Sequence variants of a minibinder against a dirigent protein

The target is a dirigent protein from Nectriaceae.

Target sequence: MKFANFPILIPAFTAQIYIDAPLVINPDLLNIPFVPNLGTLVSEPGYEPPLEATFVHGSDFLRRDPDGQRVRLDVSSVARDSMSGAMLRFSYNGVVGVAGDEGRVIRGDGNATTTGFGNAFVQVRFETNASGLKPLQDKLYVGSGRFIVEENQPIIVEYKISEVGAQCSEQPEGG

Starting binder sequence: QDQEDSPFGPSWLWHKMLVLAVQNPNLDKELKKEYLREAREALKNGDYEEFYYIFEDFIKLVAEQ

Folding the sequences together gives this model.
């Protein structure tokens, strides 16, 4: 690391969220439902606590910025951990740059394709009463996202979610 | 054009067919594939009258489940 005391990112989860067609509230506000009981939230290998969950339902209140360059995400959802049966609230807010391929997806262009990472970022929060999963509430999570567009399935929003952590500190040198 | 920004154009309707196909696993798999394929072909050919006919027929099929 060339920069001291900046936080690091620890890989934690991959989320895949199948989305339904948008519901228009006004020209600058959409609600985009999750396809219920589909999609996954799975811990990366070795991450504690482990999680293998399916999204029960949720939605995004997606708001377009006045200048048309970005949309703001406001997502609330429920996931069910398959191992414990526990329910988790999985929520996030974020920003997506929509000048390029991501905008084509959101508009529903016929030529929309799978996007790359780098234009969608979120802050993620968990809430649960399951004792083995409560440590998730004591951490800060961020995610990097993309859209997966394939002819044979609904559009997937995929997030790579990281825990925000501290750099490993070394003792000052004795001289 | 504001109409081009509408989330309910034909591409989103075809996407809705995909969602319904996934949500109805008890419908015959080959039948669902045929509906999706024919609707996609109609869109590619600009045959919107045929597309809307196939779409409406598929919605009725799903509703009968």
């Amino acid at each position: 690391m060339k920069f001291a005391n900046f936080p690091i990112l620890i890989p934690a989860f991959t989320a895949q969220i199948y989305i339904d067609a948008p519901l228009v509230i006004n020209p600058d506000l959409l609600n985009i439902p999750f396809v219920p009981n589909l999609g996954t939230l799975v811990s990366e290998p070795g991450y504690e606590p482990p999680l293998e969950a399916t999204f029960v339902h949720g939605s995004d209140f997606l708001r377009r910025d006045p200048d048309g360059q970005r949309v703001r995400l406001d997502v609330s959802s429920v996931a069910r951990d398959s191992m414990s049966g526990a329910m988790l609230r999985f929520s996030y807010n974020g920003v997506v740059g929509v000048a390029g391929d991501e905008g084509r997806v959101i508009r529903g262009d016929g030529n929309a394709t799978t996007t790359g990472f780098g234009n969608a970022f979120v802050q993620v929060r968990f809430e649960t009463n399951a004792s083995g999963l409560k440590p998730l509430q004591d951490k800060l999570y961020v995610g990097s996202g993309r859209f997966i567009v394939e002819e044979n399935q609904p559009i997937i929003v995929e997030y790579k979610i990281s825990e925000v952590g501290a750099q490993c500190s070394e003792q000052p040198e004795g001289g | 054009q504001d109409q081009e920004d509408s989330p309910f154009g034909p591409s989103w309707l075809w996407h809705k067919m995909l969602v319904l196909a996934v949500q109805n696993p008890n419908l015959d798999k080959e039948l669902k594939k045929e509906y999706l394929r024919e609707a996609r072909e109609a869109l590619k050919n600009g045959d919107y009258e045929e597309f809307y006919y196939i779409f409406e027929d598929f919605i009725k099929l799903v509703a009968e489940q």

All structures and binding changes described here are computed predictions rather than measurements.

The first design changes Trp12 to Glu in the starting binder, which serves as the template until a variant improves on it. Trp12, in helix 1, lies against target Ala21, Pro22, Arg107, Gly108 and Ile155 and hydrogen bonds to the Arg107 backbone. The predicted effect is a large reduction in binding. The variant cannot be placed reliably on the target, perhaps because a small, charged side chain is a poor cover for this partly nonpolar surface.

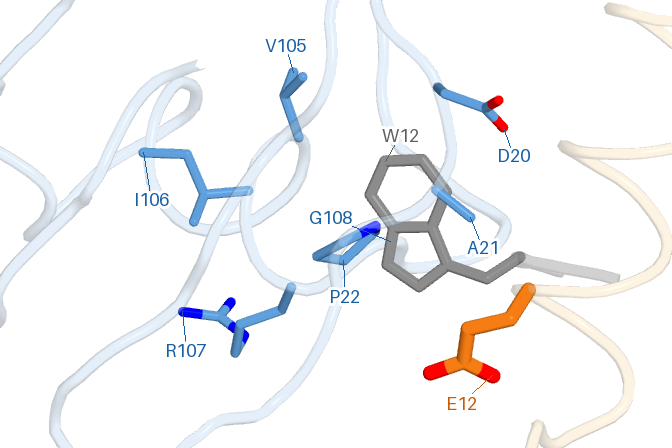
Binder Trp12 to Glu near target Ala21, Pro22, Arg107 and Gly108, with the old side chain gray, the new one orange and target residues blue. In every panel, a dashed line is a polar contact in that particular model; the text follows the consensus of the predictions, so the two can differ.

The next design combines Phe8 to Ala, in the binder's N-terminal loop, with Val22 to Ala in helix 1. Phe8 rests on target Pro22 and Val24, and Val22 on target Pro154. This variant should bind about as well as the template. Ala8 makes no lasting contact, Ala22 still reaches Pro154, and binder Asp5 now lies near the similarly charged target Asp109. Neither larger side chain appears essential, although opposing effects could cancel.

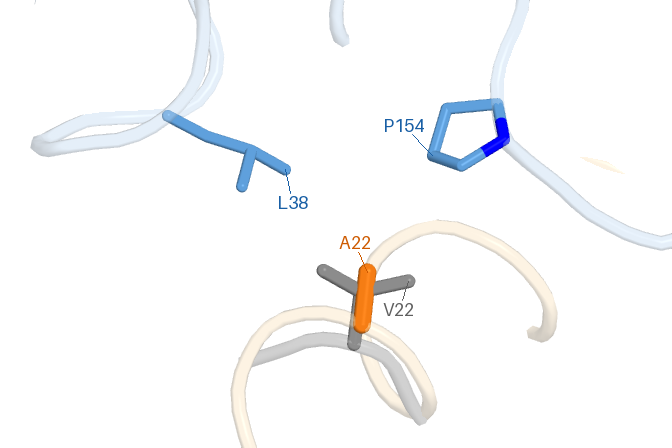
Binder Val22 to Ala, with target Leu38 and Pro154.

Val19 to Thr alters a helix 1 residue that sits against target Asp20, Val35 and Pro154. With this mutation, the binder is predicted to bind far less strongly. No dependable bound arrangement emerges. Since threonine has nearly the shape of valine, the likely cost is a hydroxyl replacing a methyl group beside the nonpolar Val35 and Pro154.

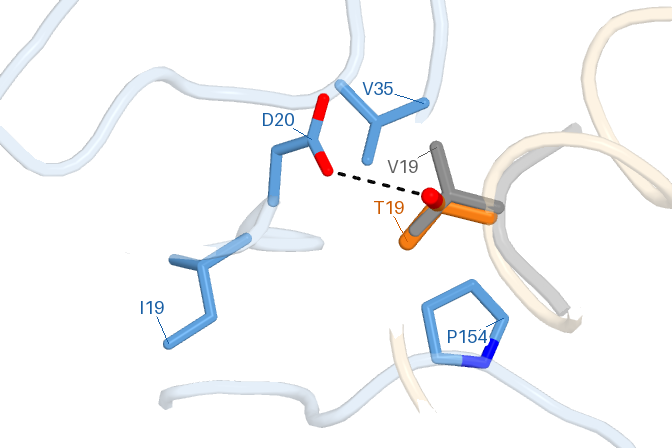
Binder Val19 to Thr, with target Ile19, Asp20, Val35 and Pro154.

Leu18 to Phe changes the adjacent binder residue, which contacts target Asn152 and Gln153. Modelled binding trails that of the template by a wide margin. The complex is too uncertain for contacts to be assigned, but the rigid aromatic ring may be too bulky to fit against this target loop.

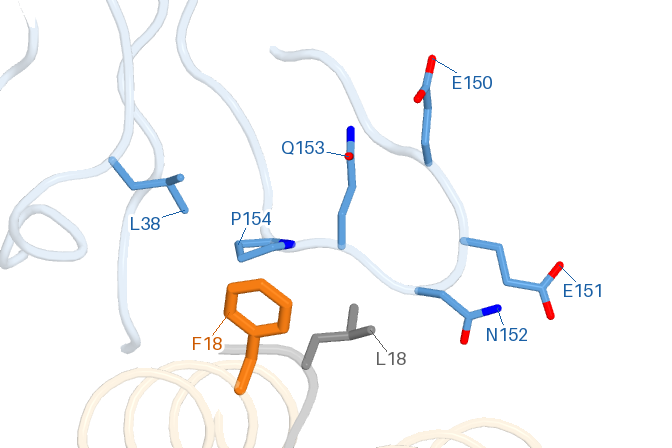
Binder Leu18 to Phe, with target Glu151, Asn152, Gln153 and Pro154.

Phe8 to Asn replaces the binder loop residue that lies on target Pro22 and Val24. The computed effect is to improve binding, and this design becomes the template. Asn8 has no persistent partner on the target, so the contacts do not explain the gain. A small polar residue may better suit the conformation of the loop leading into helix 1.

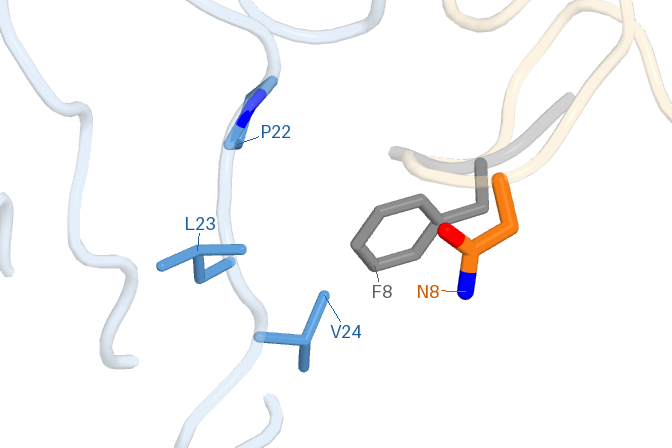
Binder Phe8 to Asn, with target Pro22, Leu23 and Val24.

Trp12 to Ser and Gln23 to Leu are made together in helix 1. In the template, Trp12 touches target Ala21, Pro22, Arg107, Gly108 and Ile155, and Gln23 touches target Val35. The variant is expected to bind much less tightly. Its position on the target is unresolved. Loss of the broad indole ring is a plausible cause, in line with the Glu12 design, but a contribution from Leu23 cannot be excluded.

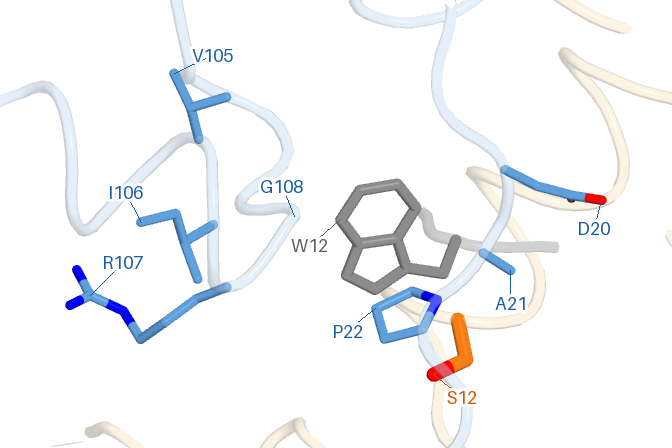
Binder Trp12 to Ser, with target Ala21, Pro22, Arg107 and Gly108.

Another design pairs Leu18 to Val with Lys60 to Arg. Leu18 here meets target Gln153 and Pro154, whereas Lys60, in helix 3, has no regular contact with the target. Carrying both mutations, the binder has about the same predicted affinity. Val18 contacts target Asn152, Gln153 and Pro154, Arg60 remains unengaged, and binder Val22 loses a contact with target Leu38. A shorter aliphatic side chain seems sufficient to cover the loop.

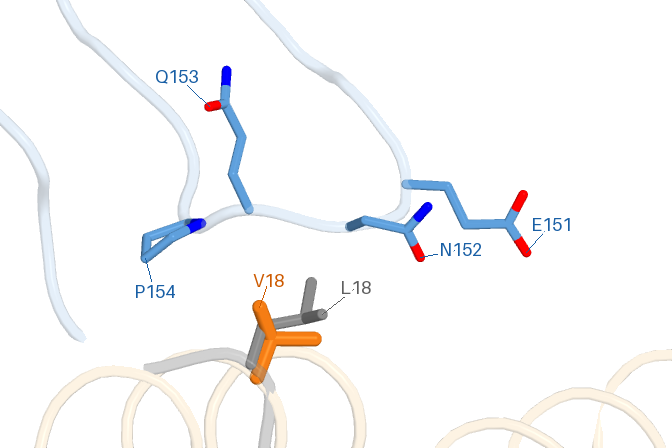
Binder Leu18 to Val, with target Asn152, Gln153 and Pro154.

Trp12 to Phe exchanges one aromatic residue for another where the binder meets target Ala21, Pro22, Arg107, Gly108 and Ile155. Predicted binding falls far below that of the template, and no trustworthy complex is obtained. Aromatic character alone therefore appears insufficient. The site may depend on the particular shape of the indole or on its NH group, which can donate a hydrogen bond to backbone carbonyls.

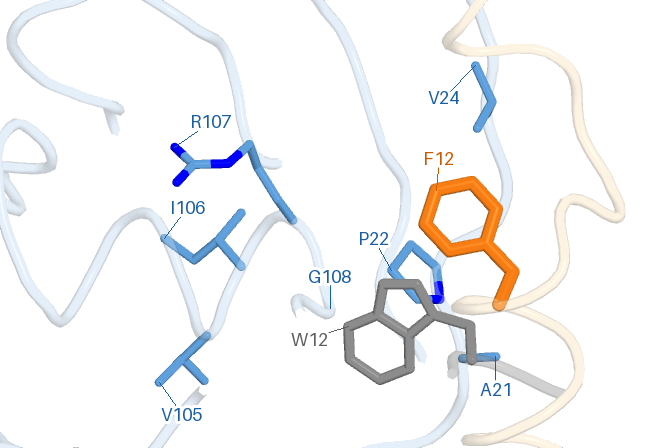
Binder Trp12 to Phe, with target Ala21, Pro22, Ile106, Arg107 and Gly108.

Asp2 to Ser, in the N-terminal loop, is combined with Trp14 to Arg in helix 1. Asp2 has no stable target contact, and Trp14 only grazes target Glu151. Together the mutations improve predicted binding, and both are carried into the template. Ser2 remains free, Arg14 likewise only brushes Glu151, and binder Leu18 gains a contact with target Asn152. A positive charge may suit the vicinity of the acidic Glu151, but Arg14 forms no salt bridge and neither mutation is tested alone.

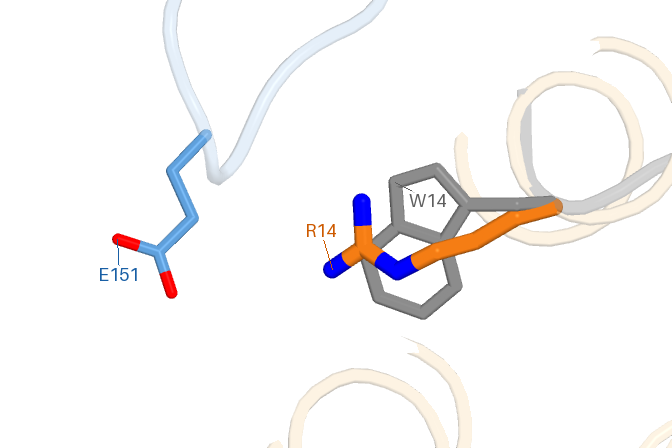
Binder Trp14 to Arg, with target Glu151.

Asp5 to Glu lengthens a binder loop residue that leans on target Arg107. The variant should bind about as tightly as the template. Glu5 keeps the contact and adds a salt bridge to Arg107, but it is not carried forward. An ion pair on a flexible loop may barely repay the cost of shedding water and ordering the side chains.

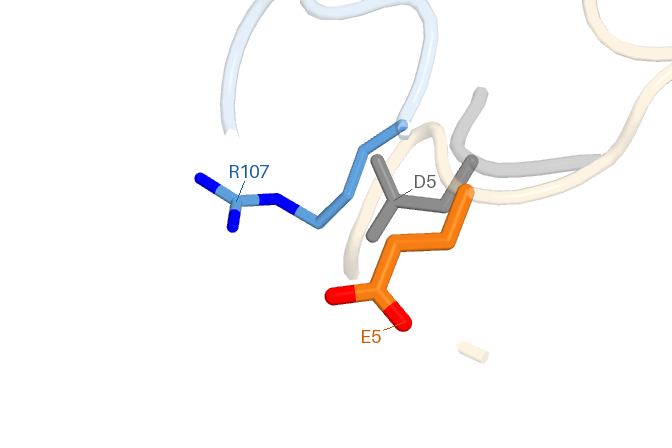
Binder Asp5 to Glu, with target Arg107.

Leu18 to Ile moves the branch point of the side chain lying against target Asn152, Gln153 and Pro154. With isoleucine, the binder is predicted to bind more strongly, and this design becomes the template. Ile18 keeps the same partners. Elsewhere, binder Pro7 reaches target Leu30, binder Arg14 hydrogen bonds to target Asn152, and binder Lys16 settles against target Asp20. Isoleucine branches like valine while keeping the volume of leucine, a combination that may seat the whole helix better.

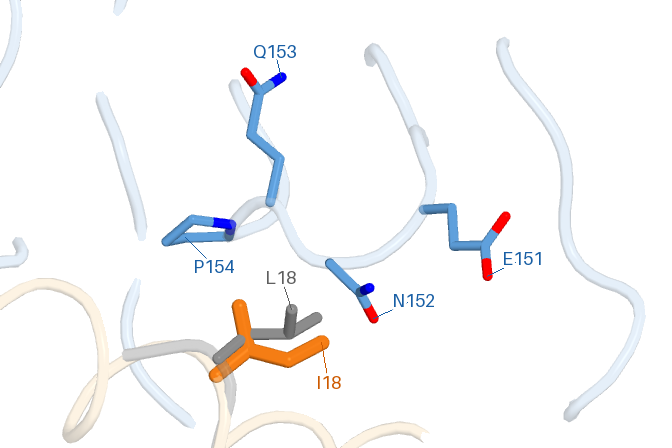
Binder Leu18 to Ile, with target Asn152, Gln153 and Pro154.

His15 to Met replaces a helix 1 residue that hydrogen bonds to the backbone of target Ile19 and rests on target Pro154 and Ile155. Computed binding is far weaker than that of the template. Met15 retains both nonpolar contacts but not the hydrogen bond. Binder Arg14 also loses its bond to target Asn152 and binder Lys16 its packing against target Asp20, although Trp12 gains a bond to the target Arg107 backbone. The histidine's hydrogen bond probably helps to hold the helix in register.

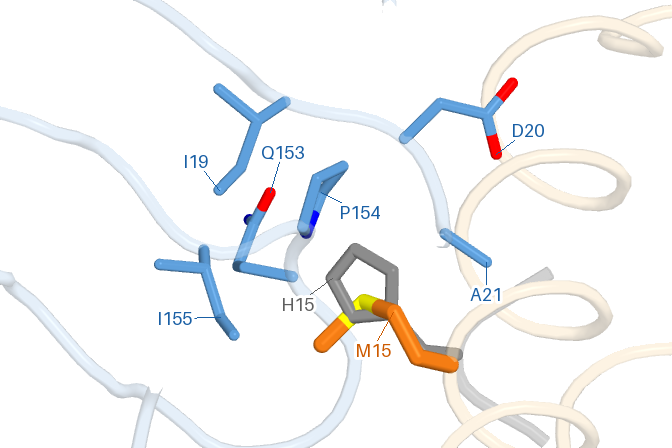
Binder His15 to Met, with target Ile19, Pro154 and Ile155.

Arg37 to Lys affects a helix 2 position with no consistent target contact. The mutation does essentially nothing to modelled binding. Lys37 is also unengaged, and the only added contact is between binder Trp12 and target Ile106. Such tolerance is reasonable for an exchange that preserves charge outside the interface.

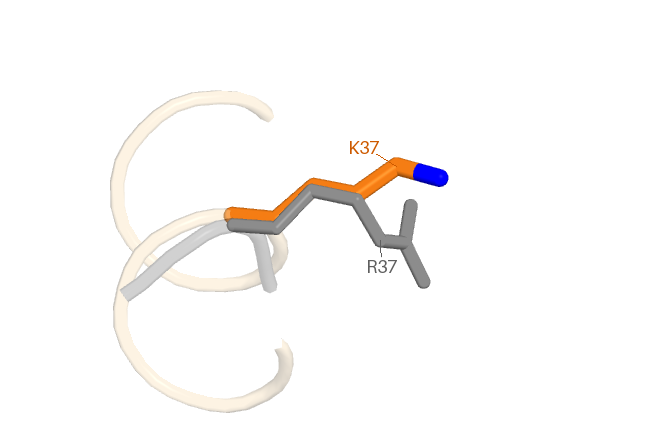
Binder Arg37 to Lys, with no target residue near enough to be drawn.

Glu4 to Gln is paired with Trp12 to Val. Glu4, in the N-terminal loop, skims target Gly108, while Trp12 contacts target Ala21, Pro22, Gly108 and Ile155 and, in this template, hydrogen bonds to the target Ile106 backbone. The variant is expected to bind less tightly. Gln4 lightly touches target Gly108 and Gly110, and Val12 keeps only Gly108. The links from binder Pro7 to target Leu30 and from binder Arg14 to target Asn152 disappear, while Lys16 gains target Ala21. The missing indole contacts are the likelier cause, though the two mutations are not separated.

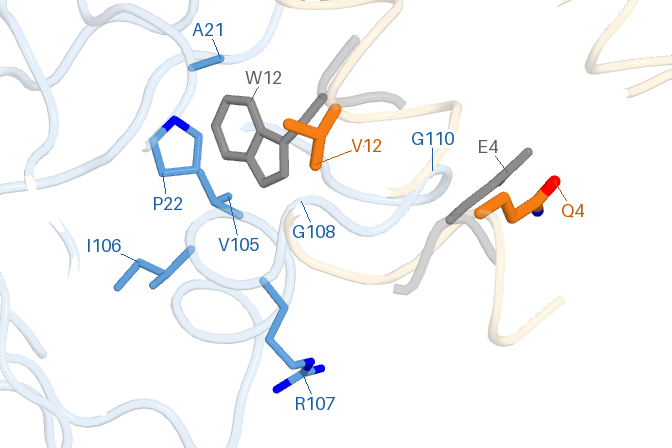
Binder Trp12 to Val and Glu4 to Gln, with target Ala21, Pro22, Ile106, Gly108 and Gly110.

His15 to Phe puts a different ring at the position that bonds to the target Ile19 backbone and touches target Pro154 and Ile155. Bearing this mutation, the binder has a much lower predicted affinity. Phe15 contacts target Asp20, Ala21, Pro154 and Ile155 but makes no hydrogen bond. Binder Trp12 shifts its bond from target Ile106 to Arg107 and trades packing against Ile155 for Arg107, and binder Pro7 leaves target Leu30. As with methionine, nonpolar contact apparently cannot replace the polar anchor.

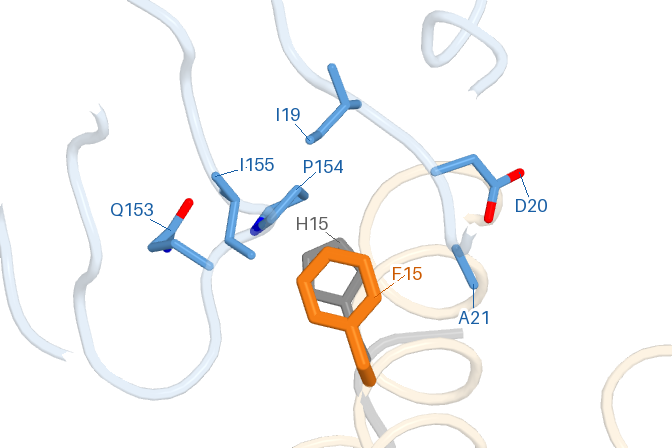
Binder His15 to Phe, with target Ile19, Asp20, Ala21, Pro154 and Ile155.

Glu4 to Asp shortens the binder loop residue that grazes target Gly108. Predicted binding resembles that of the template. Asp4 makes only glancing contact with target Arg107, Gly108 and Gly110, and binder Trp12 adds a contact with Arg107. Position 4 seems too loosely engaged for its length to matter.

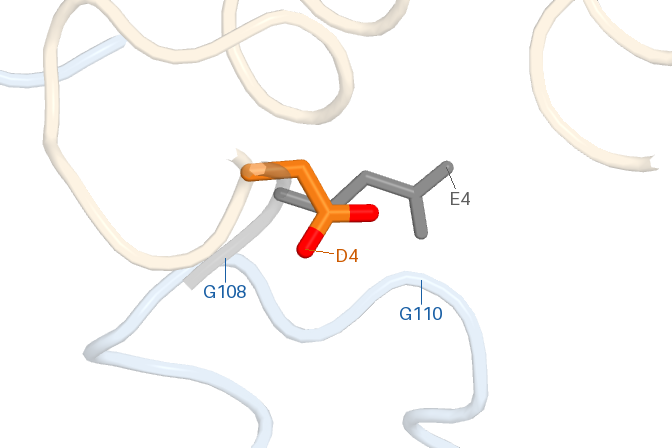
Binder Glu4 to Asp, with target Gly108 and Gly110.

Lys16 to Arg changes a helix 1 residue that lies against target Asp20 and forms a salt bridge with it. The computed effect on binding is negligible. Arg16 preserves both interactions, and binder Trp12 again picks up target Arg107. Either basic side chain appears able to satisfy the aspartate.

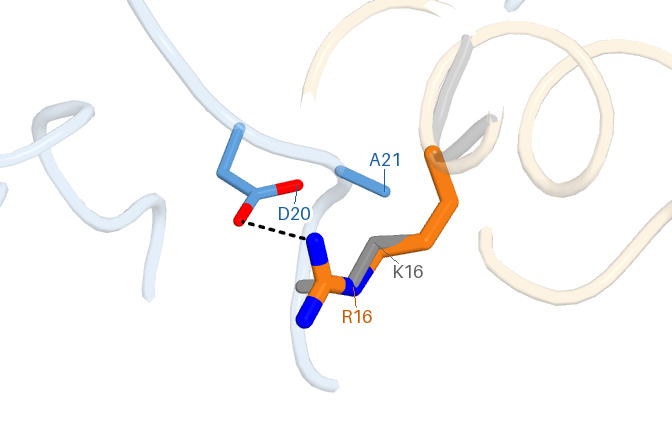
Binder Lys16 to Arg, with target Asp20 and Ala21.

Arg14 to Asn, in helix 1, is combined with Leu36 to Lys, in helix 2. Both original residues engage target Asn152, Arg14 through a hydrogen bond and Leu36 through packing. The variant should bind less tightly than the template, according to the prediction. Asn14 has no lasting contact, Lys36 scarcely reaches Asn152, and binder Pro7 loses target Leu30. A new hydrogen bond from binder Arg40 to Asn152 seems not to compensate. A looser hold on this loop may explain the decline, and either mutation could be responsible.

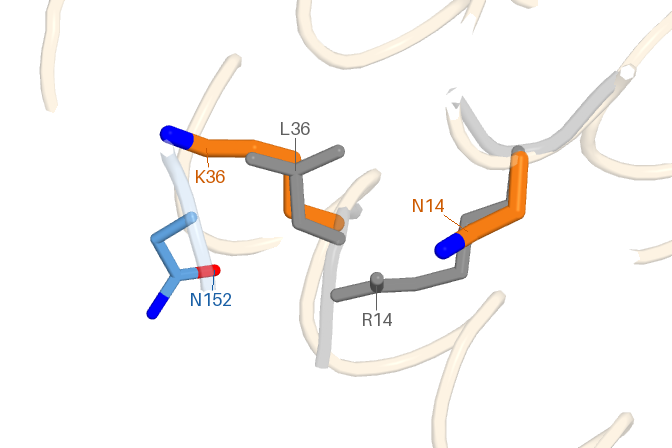
Binder Arg14 to Asn and Leu36 to Lys, with target Asn152.

Glu4 to Leu places a nonpolar side chain at the binder position that brushes target Gly108. With leucine, the binder's predicted binding strength is essentially unchanged. Leu4 only skims target Arg107 and Gly108, which suggests that charge matters as little as length here.

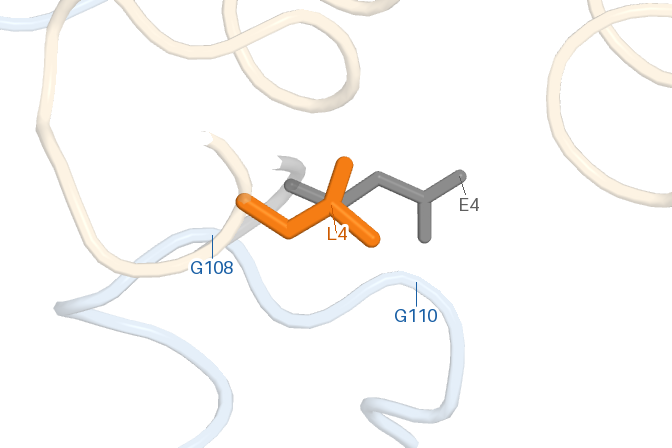
Binder Glu4 to Leu, with target Gly108 and Gly110.

The best design overall carries Asp2 to Ser, Phe8 to Asn, Trp14 to Arg and Leu18 to Ile. It is predicted to bind far better than the starting binder, and its interface is modelled with confidence.

Final binder sequence: QSQEDSPNGPSWLRHKMIVLAVQNPNLDKELKKEYLREAREALKNGDYEEFYYIFEDFIKLVAEQ

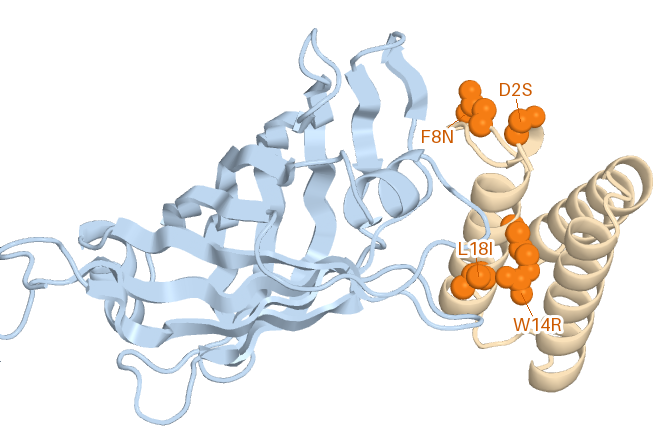
The final complex, with the target pale blue, the binder pale orange and side chains that differ from the start shown as orange spheres.

The predictions favor a binder whose first helix carries the interface through positions 12, 15, 18 and 19. Position 12 calls for tryptophan, which covers target Ala21, Pro22, Gly108 and Ile155 and can bond to the target backbone at Ile106 or Arg107. Position 15 calls for histidine, which pairs a hydrogen bond to the target Ile19 backbone with packing against target Pro154 and Ile155. Position 18 suits a branched aliphatic residue, preferably isoleucine, against target Asn152 to Pro154, and position 19 suits the nonpolar valine beside target Val35 and Pro154.

Around this core, the favored binder has lysine or arginine at 16 for target Asp20, and asparagine at 8. It keeps Arg14 and Leu36 against target Asn152, although their separate contributions are unresolved. In the final model, binder Pro7 also lies on target Pro22, Val24 and Leu30, and binder Arg40 forms a salt bridge with target Glu151, but neither is tested by mutation. Binder positions 4, 5, 22, 37 and 60 tolerate the changes tried. The changes to avoid are replacement of Trp12, even by phenylalanine, a nonpolar substitute for His15, an aromatic ring at 18 and a hydroxyl at 19.